Q: Which surface does the antibody Fv cover on this Bacteroidota ferredoxin? These are the starting sequences.

Target: MHLFLCNGGSCKAKGAEESTLRIRSLLSEKGISDRVHTTITLCNGRCNDGPVVISQPDGIWFKEITADACMAFVNSYIMNGETPESIRLYKYGDAVVNTAEIKVGKAQVKKTK

Fv: VH: EVQLVESGGGLVQPKGSLKLSCAASGFDSSKYAMNWVRQAPGKGLEWVARILTKRVGHVTYYADSVKDRFTISRDDSQSMLYLQMNNLKTEDTAMYYCVRRPFDYWGQGTSVTVSS VL: DIQMTQSPASLSASVGETVTITCRASGNINGYLAWFQQKQGKSPQLLVYNADNLADGVPSRFSGSGSGTQYSLKINSLQPEDFGSYYCQHSSNEPWTFGGGTKLEIK

Computed backbone of the complex, before any changes:
Amino acid sequence: MHLFLCNGGSCKAKGAEESTLRIRSLLSEKGISDRVHTTITLCNGRCNDGPVVISQPDGIWFKEITADACMAFVNSYIMNGETPESIRLYKYGDAVVNTAEIKVGKAQVKKTK
Amino acid sequence: EVQLVESGGGLVQPKGSLKLSCAASGFDSSKYAMNWVRQAPGKGLEWVARILTKRVGHVTYYADSVKDRFTISRDDSQSMLYLQMNNLKTEDTAMYYCVRRPFDYWGQGTSVTVSS
Amino acid sequence: DIQMTQSPASLSASVGETVTITCRASGNINGYLAWFQQKQGKSPQLLVYNADNLADGVPSRFSGSGSGTQYSLKINSLQPEDFGSYYCQHSSNEPWTFGGGTKLEIK
Repeated sequence: MHLFLCNGGSCKAKGAEESTLRIRSLLSEKGISDRVHTTITLCNGRCNDGPVVISQPDGIWFKEITADACMAFVNSYIMNGETPESIRLYKYGDAVVNTAEIKVGKAQVKKTK
Repeated sequence: EVQLVESGGGLVQPKGSLKLSCAASGFDSSKYAMNWVRQAPGKGLEWVARILTKRVGHVTYYADSVKDRFTISRDDSQSMLYLQMNNLKTEDTAMYYCVRRPFDYWGQGTSVTVSS
Repeated sequence: DIQMTQSPASLSASVGETVTITCRASGNINGYLAWFQQKQGKSPQLLVYNADNLADGVPSRFSGSGSGTQYSLKINSLQPEDFGSYYCQHSSNEPWTFGGGTKLEIK
């Protein structure tokens, strides 16, 4: 399993750095750090839903994985195999990506000549 | 709907071996952690072993009382859970239950008696 | 390893009474505690998970509470079908352990 831990600006403002430390600590405590790899990423475009965690190969995006939510996330999803619907944003293979509240990126208005 | 059916129990002599099976149906068992729990006659419940999903490498955990003697395994393509029990002792005599994740669904159990 | 101390070991009560069973963990289990009912000759059934969440189909006269190391199961207005054995169990870190059980007898 591979977890991508969003640490873009908005996710950091919502506590993603502490969530990263807690997730990594929980994986070590369970003895599965060699089975669940974690990668810190920049913004993944879900600013209102942070902190975001993306899991592969399942292709699931999770929302609101705050420091307080990390133990429940690790226990229910990783240890038990549950996918709690209340924190699910998107799963690869869904017919429709939930695009409500996704912010459009801003174009670079001044290019070098 | 969700069903867990244990089999393979029986009478066995001390130091013998036995392999228990659990057939899962009504759900995708490959998505869930699975457990064995046992209950000696007239006694309380004892967790025995746990195996996680394939996506986390089928990592296993054991109670100290069975460590190095019992091996939990699974075959996700057949929706089967197994418990290989070696070097059996009289204190392993119990009803053995197949149980999903933290314990939301239990099988009916299979009885193991270890006696001379 | 976390040990669960369940009390009382046995309890007699009349229909309509309210009873409380307690479990104490030897270390913080962060609310990862479940309660099970086992009727004689049957498999255990989940009553409460994560300390205070009722499992599907469980009557509202059952309730769980607690945090840290101290947890309780309360049964309001006992019914004849409530007799049997009750077990607590933590699912914090492995190994998972059960309490010793409480046999509830209806007078």

A: It covers a largely helical patch around K30, M71, M79 and N80, bordered by M1, R35, D58 and E82. All structures and outcomes here come from prediction, not measurement. Numbering runs sequentially along each chain, not by an antibody scheme. Binder residues are marked VH or VL, and the rest are the target's. Each candidate is compared with the parent sequence, the best design so far.

Q: What happens with VH L52I + VH T53P + VH G57R + VL Y32F?

A: VH L52 rests on M79, VH T53 grazes G81, and the VH G57 backbone hydrogen-bonds to R35. VL Y32 lies against M71 and N75 and bonds to the A72 backbone. The candidate ranks far lower, with no reliable pose. Proline or the loss of glycine may distort CDR-H2, but no replacement can be singled out.

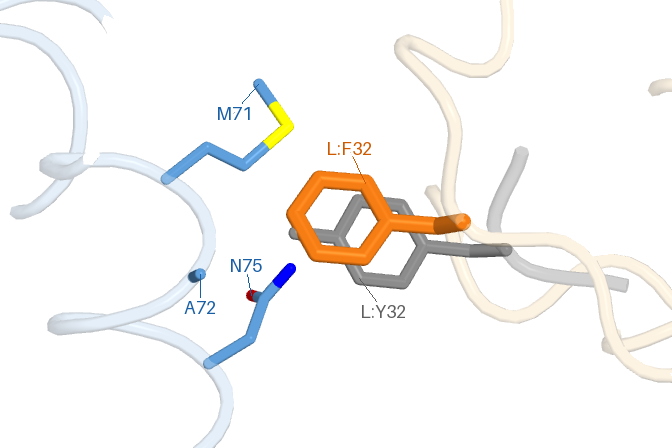
VL Y32F beside M71, A72 and N75, with the old side chain gray, the new one orange and target residues blue. These views use one predicted model apiece and draw its polar contacts as dashes; some don't hold up in repeat predictions, and the text doesn't count them.

Q: And VH K31Q?

A: VH K31, in CDR-H1, only brushes N80 and G81. Predicted affinity is about the same, and the parent sequence stays. Glutamine is equally peripheral, suggesting that the charge matters little.

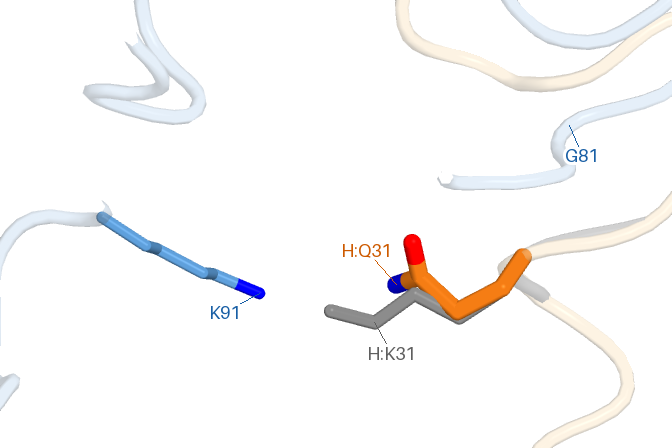
VH K31Q with G81 and K91.

Q: What about VH T53K?

A: This CDR-H2 threonine hardly reaches G81. The modelled interface deteriorates sharply, leaving no dependable pose. So faint a contact cannot explain that, though a long, charged side chain may not fit here.

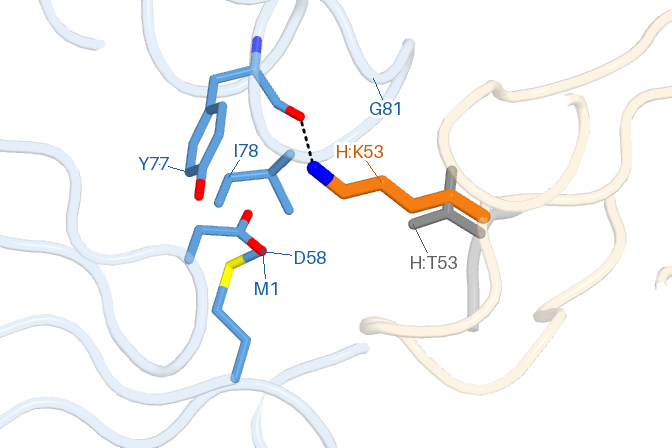
VH T53K among M1, D58, Y77, I78 and G81.

Q: How does VH R50W fare?

A: VH R50, in CDR-H2, hydrogen-bonds to N80 and the M79 backbone. Predicted affinity is far lower, and the Fv cannot be placed with confidence. A rigid indole probably cannot reproduce arginine's reach and hydrogen bonding.

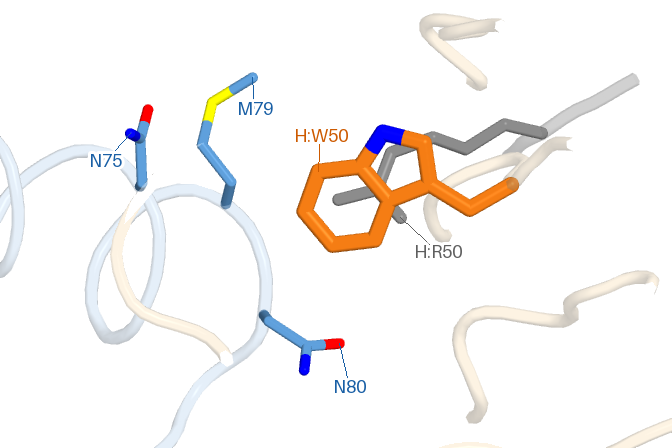
VH R50W near N75, M79 and N80.

Q: What does VH R55S do?

A: VH R55, in CDR-H2, lies against M1, D58 and Y77. It forms a salt bridge with D58, a hydrogen bond to the Y77 backbone and a main-chain bond with M1. This candidate ranks far lower and lacks a trustworthy pose. In this parent sequence, the loop may depend on the long side chain's contacts.

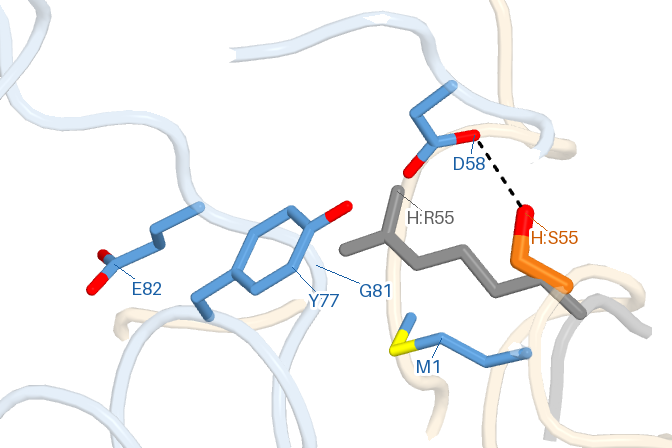
VH R55S with M1, D58 and Y77.

Q: How about VH K31N + VH V56W + VH V59Q + VH R101F?

A: VH K31 skims N80 and G81, VH V56 meets M1 and V36, VH V59 meets I32 and R35, and VH R101 pairs with E82. The modelled interface deteriorates greatly, and no clear pose emerges. Bulk or polarity in place of the valines could be responsible, but the effects cannot be separated.

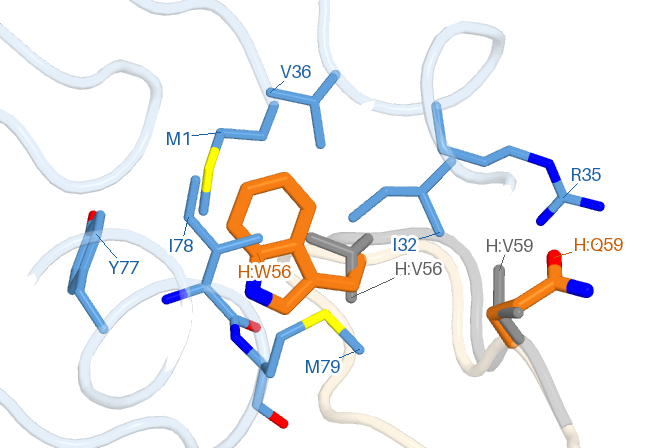
VH V56W + VH V59Q laid onto the parent sequence's pose, near M1, I32, R35 and V36.

Q: And VH R50Q + VL Y32R + VL S92K + VL N93E?

A: VH R50 bonds to M79 and N80, VL Y32 contacts M71, A72 and N75, and VL S92 and VL N93 hydrogen-bond to K30. Predicted affinity is much lower, with no convincing pose. Glutamine may fall short of arginine's partners, and a lysine near K30 may be repelled, though neither is tested alone.

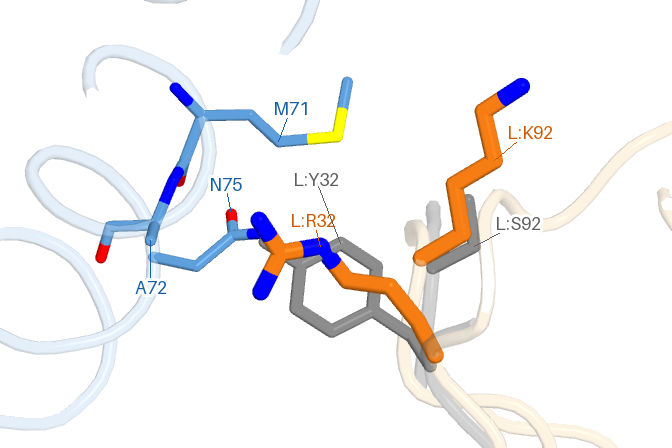
VL Y32R + VL S92K laid onto the parent sequence's pose, beside M71, A72 and N75.

Q: What comes of VH Y32L?

A: This CDR-H1 tyrosine makes only glancing contact with N80 and G81. The candidate ranks higher and becomes the parent sequence. Leucine touches the same residues just as lightly, so the contacts do not explain the gain.

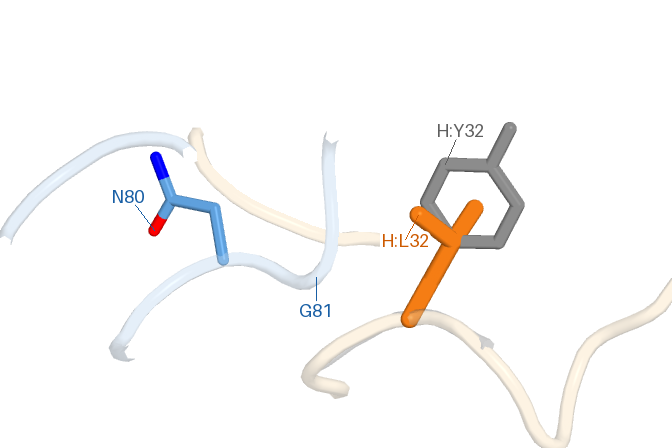
VH Y32L next to N80 and G81.

Q: What about VH L52N + VH V59I + VL N30V + VL Y32F?

A: VH L52 sits on M79, and VH V59 on I32 and R35. Both VL residues touch M71, and the tyrosine bonds to the A72 backbone. The modelled interface deteriorates. The pose shifts: VH I59 meets G31 and I32, VL F32 loses the hydrogen bond, and VH N52 and VL V30 scarcely reach the target. VH A33 leaves N80, while VH R50 loses its M79 bond and nears the like-charged K30. Placing a polar residue against M79 plausibly contributes.

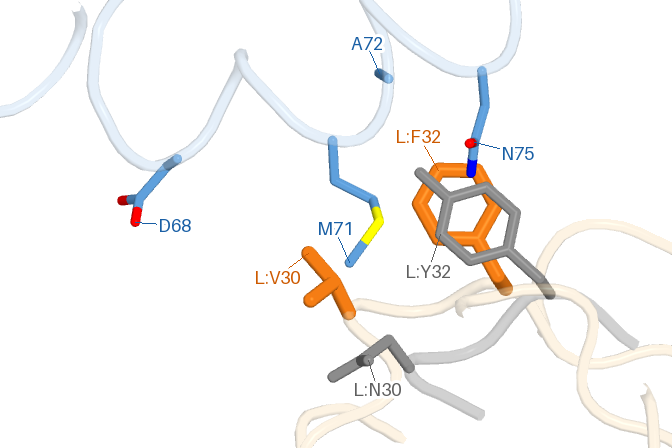
VL N30V + VL Y32F with D68, M71, A72 and N75.

Q: How does VH R101A fare?

A: VH R101, in CDR-H3, lies along E82 and forms a salt bridge with it. Predicted affinity is higher, and the replacement is carried forward. Alanine settles against N80 and VH P102 against E82, although the contacts of VH R50 with M79, VL N30 with M71 and VL N93 with K30 weaken or vanish. A small side chain may let the loop fit more closely, outweighing the salt bridge.

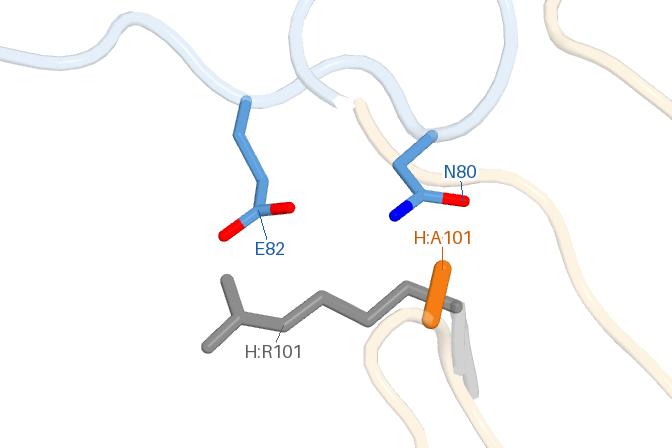
VH R101A beside N80 and E82.

Q: And VH L32I?

A: VH L32 now rests on G81. The ranking hardly moves, so leucine stays. Isoleucine only grazes N80 and G81, which suggests that close packing here is dispensable.

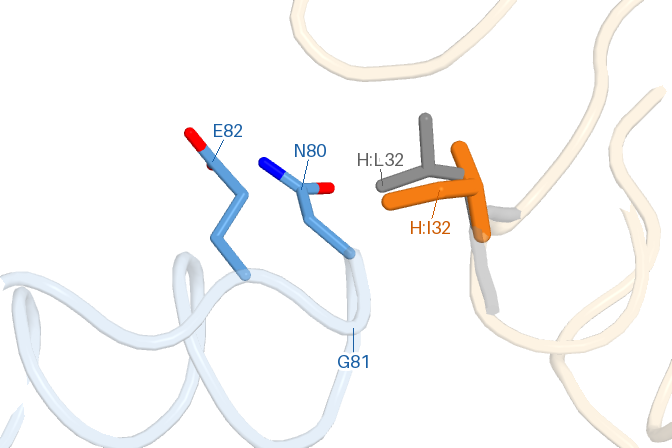
VH L32I near N80, G81 and E82.

Q: What does VH K31N do alone?

A: The lysine still just skims N80 and G81. Predicted affinity is essentially unchanged, and the parent sequence stands. Asparagine is similarly distant, and VH R50 regains its bonds to M79 and N80 without evident benefit. This edge position seems tolerant.

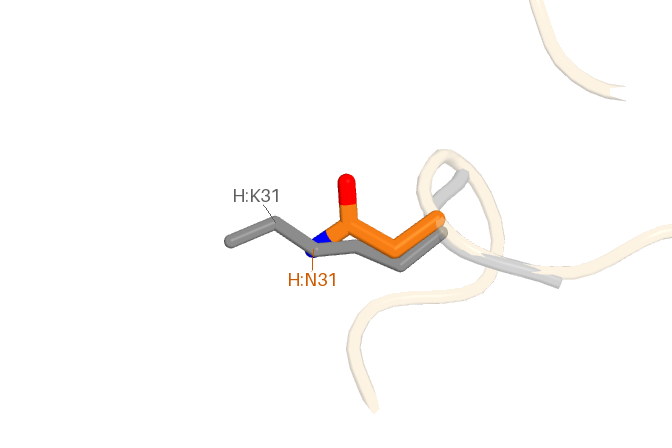
VH K31N, with no target residue close enough to draw.

Q: What happens with VH R55Y + VH V59L + VH P102L + VL Y32W?

A: VH R55 bonds to M1 and D58, VH V59 touches I32 and R35, VH P102 meets E82, and VL Y32 contacts M71 and A72. The candidate ranks far lower. All the new side chains find packing partners, but the D58 salt bridge and A72 hydrogen bond disappear, and VH D104 approaches E82. Lost polar contacts and repulsion between the acids may share the blame.

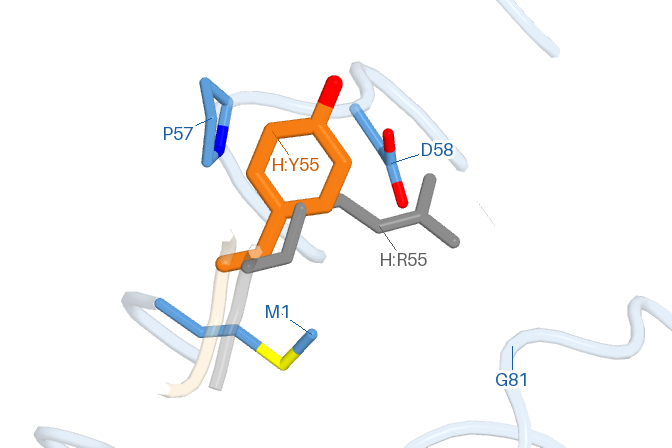
VH R55Y with M1, P57, D58 and G81.

Q: How about VH V56Y?

A: This CDR-H2 valine leans on M1. Predicted affinity is lower. Tyrosine reaches M1, V36 and I78, and its backbone bonds to R35, but VH R55 loses its main-chain bond with M1. The ring may displace the loop, costing more than the added contacts return.

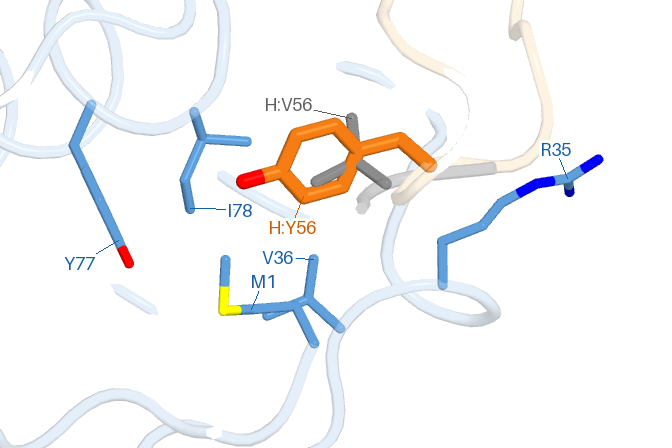
VH V56Y among M1, R35, V36 and I78.

Q: And VH R55S + VH G57S + VL N30H + VL S92L?

A: VH R55 holds M1 and D58, while VL N30 now only brushes M71. The backbones of VH G57 and VL S92 bond to R35 and K30, respectively. The modelled interface improves, making this the parent sequence.

VH S55 keeps the M1 bond and hydrogen-bonds to D58, and VH S57 lies against R35. VL H30 and VL L92 both press on M71, the leucine retaining the backbone bond to K30. VH R50 and VL N93 recover their hydrogen bonds, while VL E94 loses its salt bridge with K30. Better cover of the nonpolar M71 may help, though no replacement is isolated. Since VH R55S alone ranks far lower in the starting design, its effect evidently depends on the surrounding sequence.

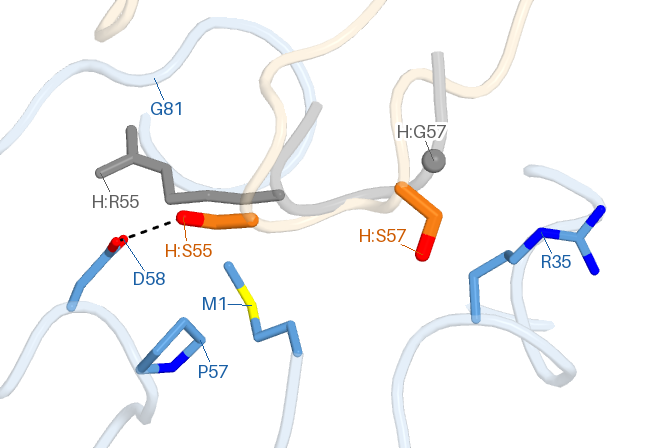
VH R55S + VH G57S near M1, R35 and D58.

Q: What does VH S55K do?

A: The serine bonds to D58 and the M1 backbone. The candidate ranks about level, so serine stays. Lysine keeps the backbone bond, touches M1 and Y77, and restores a salt bridge with D58. A neutral hydrogen bond apparently serves as well in this setting.

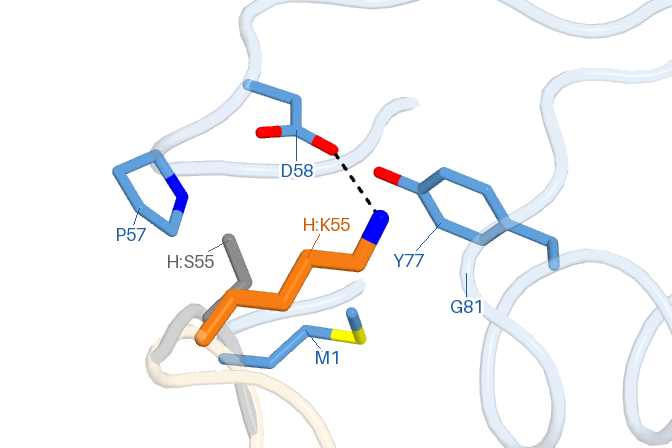
VH S55K with M1, D58 and Y77.

Q: Which design is best overall?

A: The one carrying VH Y32L + VH R55S + VH G57S + VH R101A + VL N30H + VL S92L. It ranks far higher than the start, and its interface is confidently modelled.

Final Fv: VH: EVQLVESGGGLVQPKGSLKLSCAASGFDSSKLAMNWVRQAPGKGLEWVARILTKSVSHVTYYADSVKDRFTISRDDSQSMLYLQMNNLKTEDTAMYYCVRAPFDYWGQGTSVTVSS VL: DIQMTQSPASLSASVGETVTITCRASGNIHGYLAWFQQKQGKSPQLLVYNADNLADGVPSRFSGSGSGTQYSLKINSLQPEDFGSYYCQHSLNEPWTFGGGTKLEIK

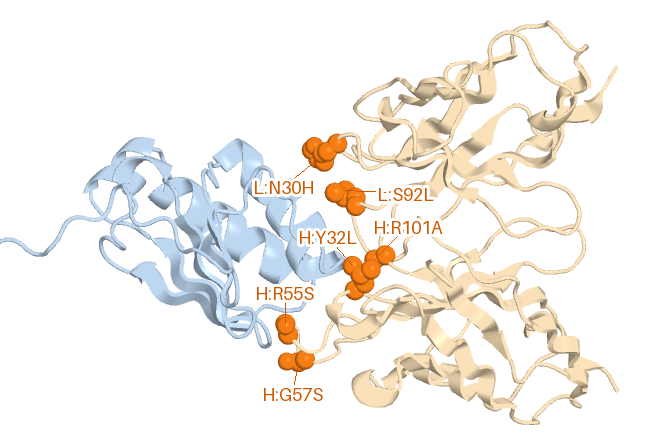
The whole final complex, with the target pale blue, the binder pale orange and side chains that differ from the start as orange spheres.

Q: What does this target want from a binder?

A: The predictions favor a close fit around M79 and N80. Arginine at VH 50 supplies hydrogen bonds, VH A33 pairs backbones with N80, and VH L52, VH Y61 and VL W96 give M79 nonpolar cover. Alanine is preferred to arginine at VH 101, and an aliphatic residue to tyrosine at VH 32.

Around M71, they favor keeping VL Y32, with its bond to A72, alongside histidine at VL 30 and leucine at VL 92, though those two are supported only as part of a group. K30 takes hydrogen bonds from CDR-L3 and VH Y61. VH 55 is best left with its backbone on M1 and a polar or positive side chain facing D58, serine being supported only in the final context.

The predictions disfavor tryptophan at VH 50, lysine at VH 53 and large aromatics at VH 56. Less certainly, they disfavor a polar residue at VH 52 and combinations that bring like charges near K30 or E82. Extra contacts or salt bridges do not by themselves raise predicted affinity.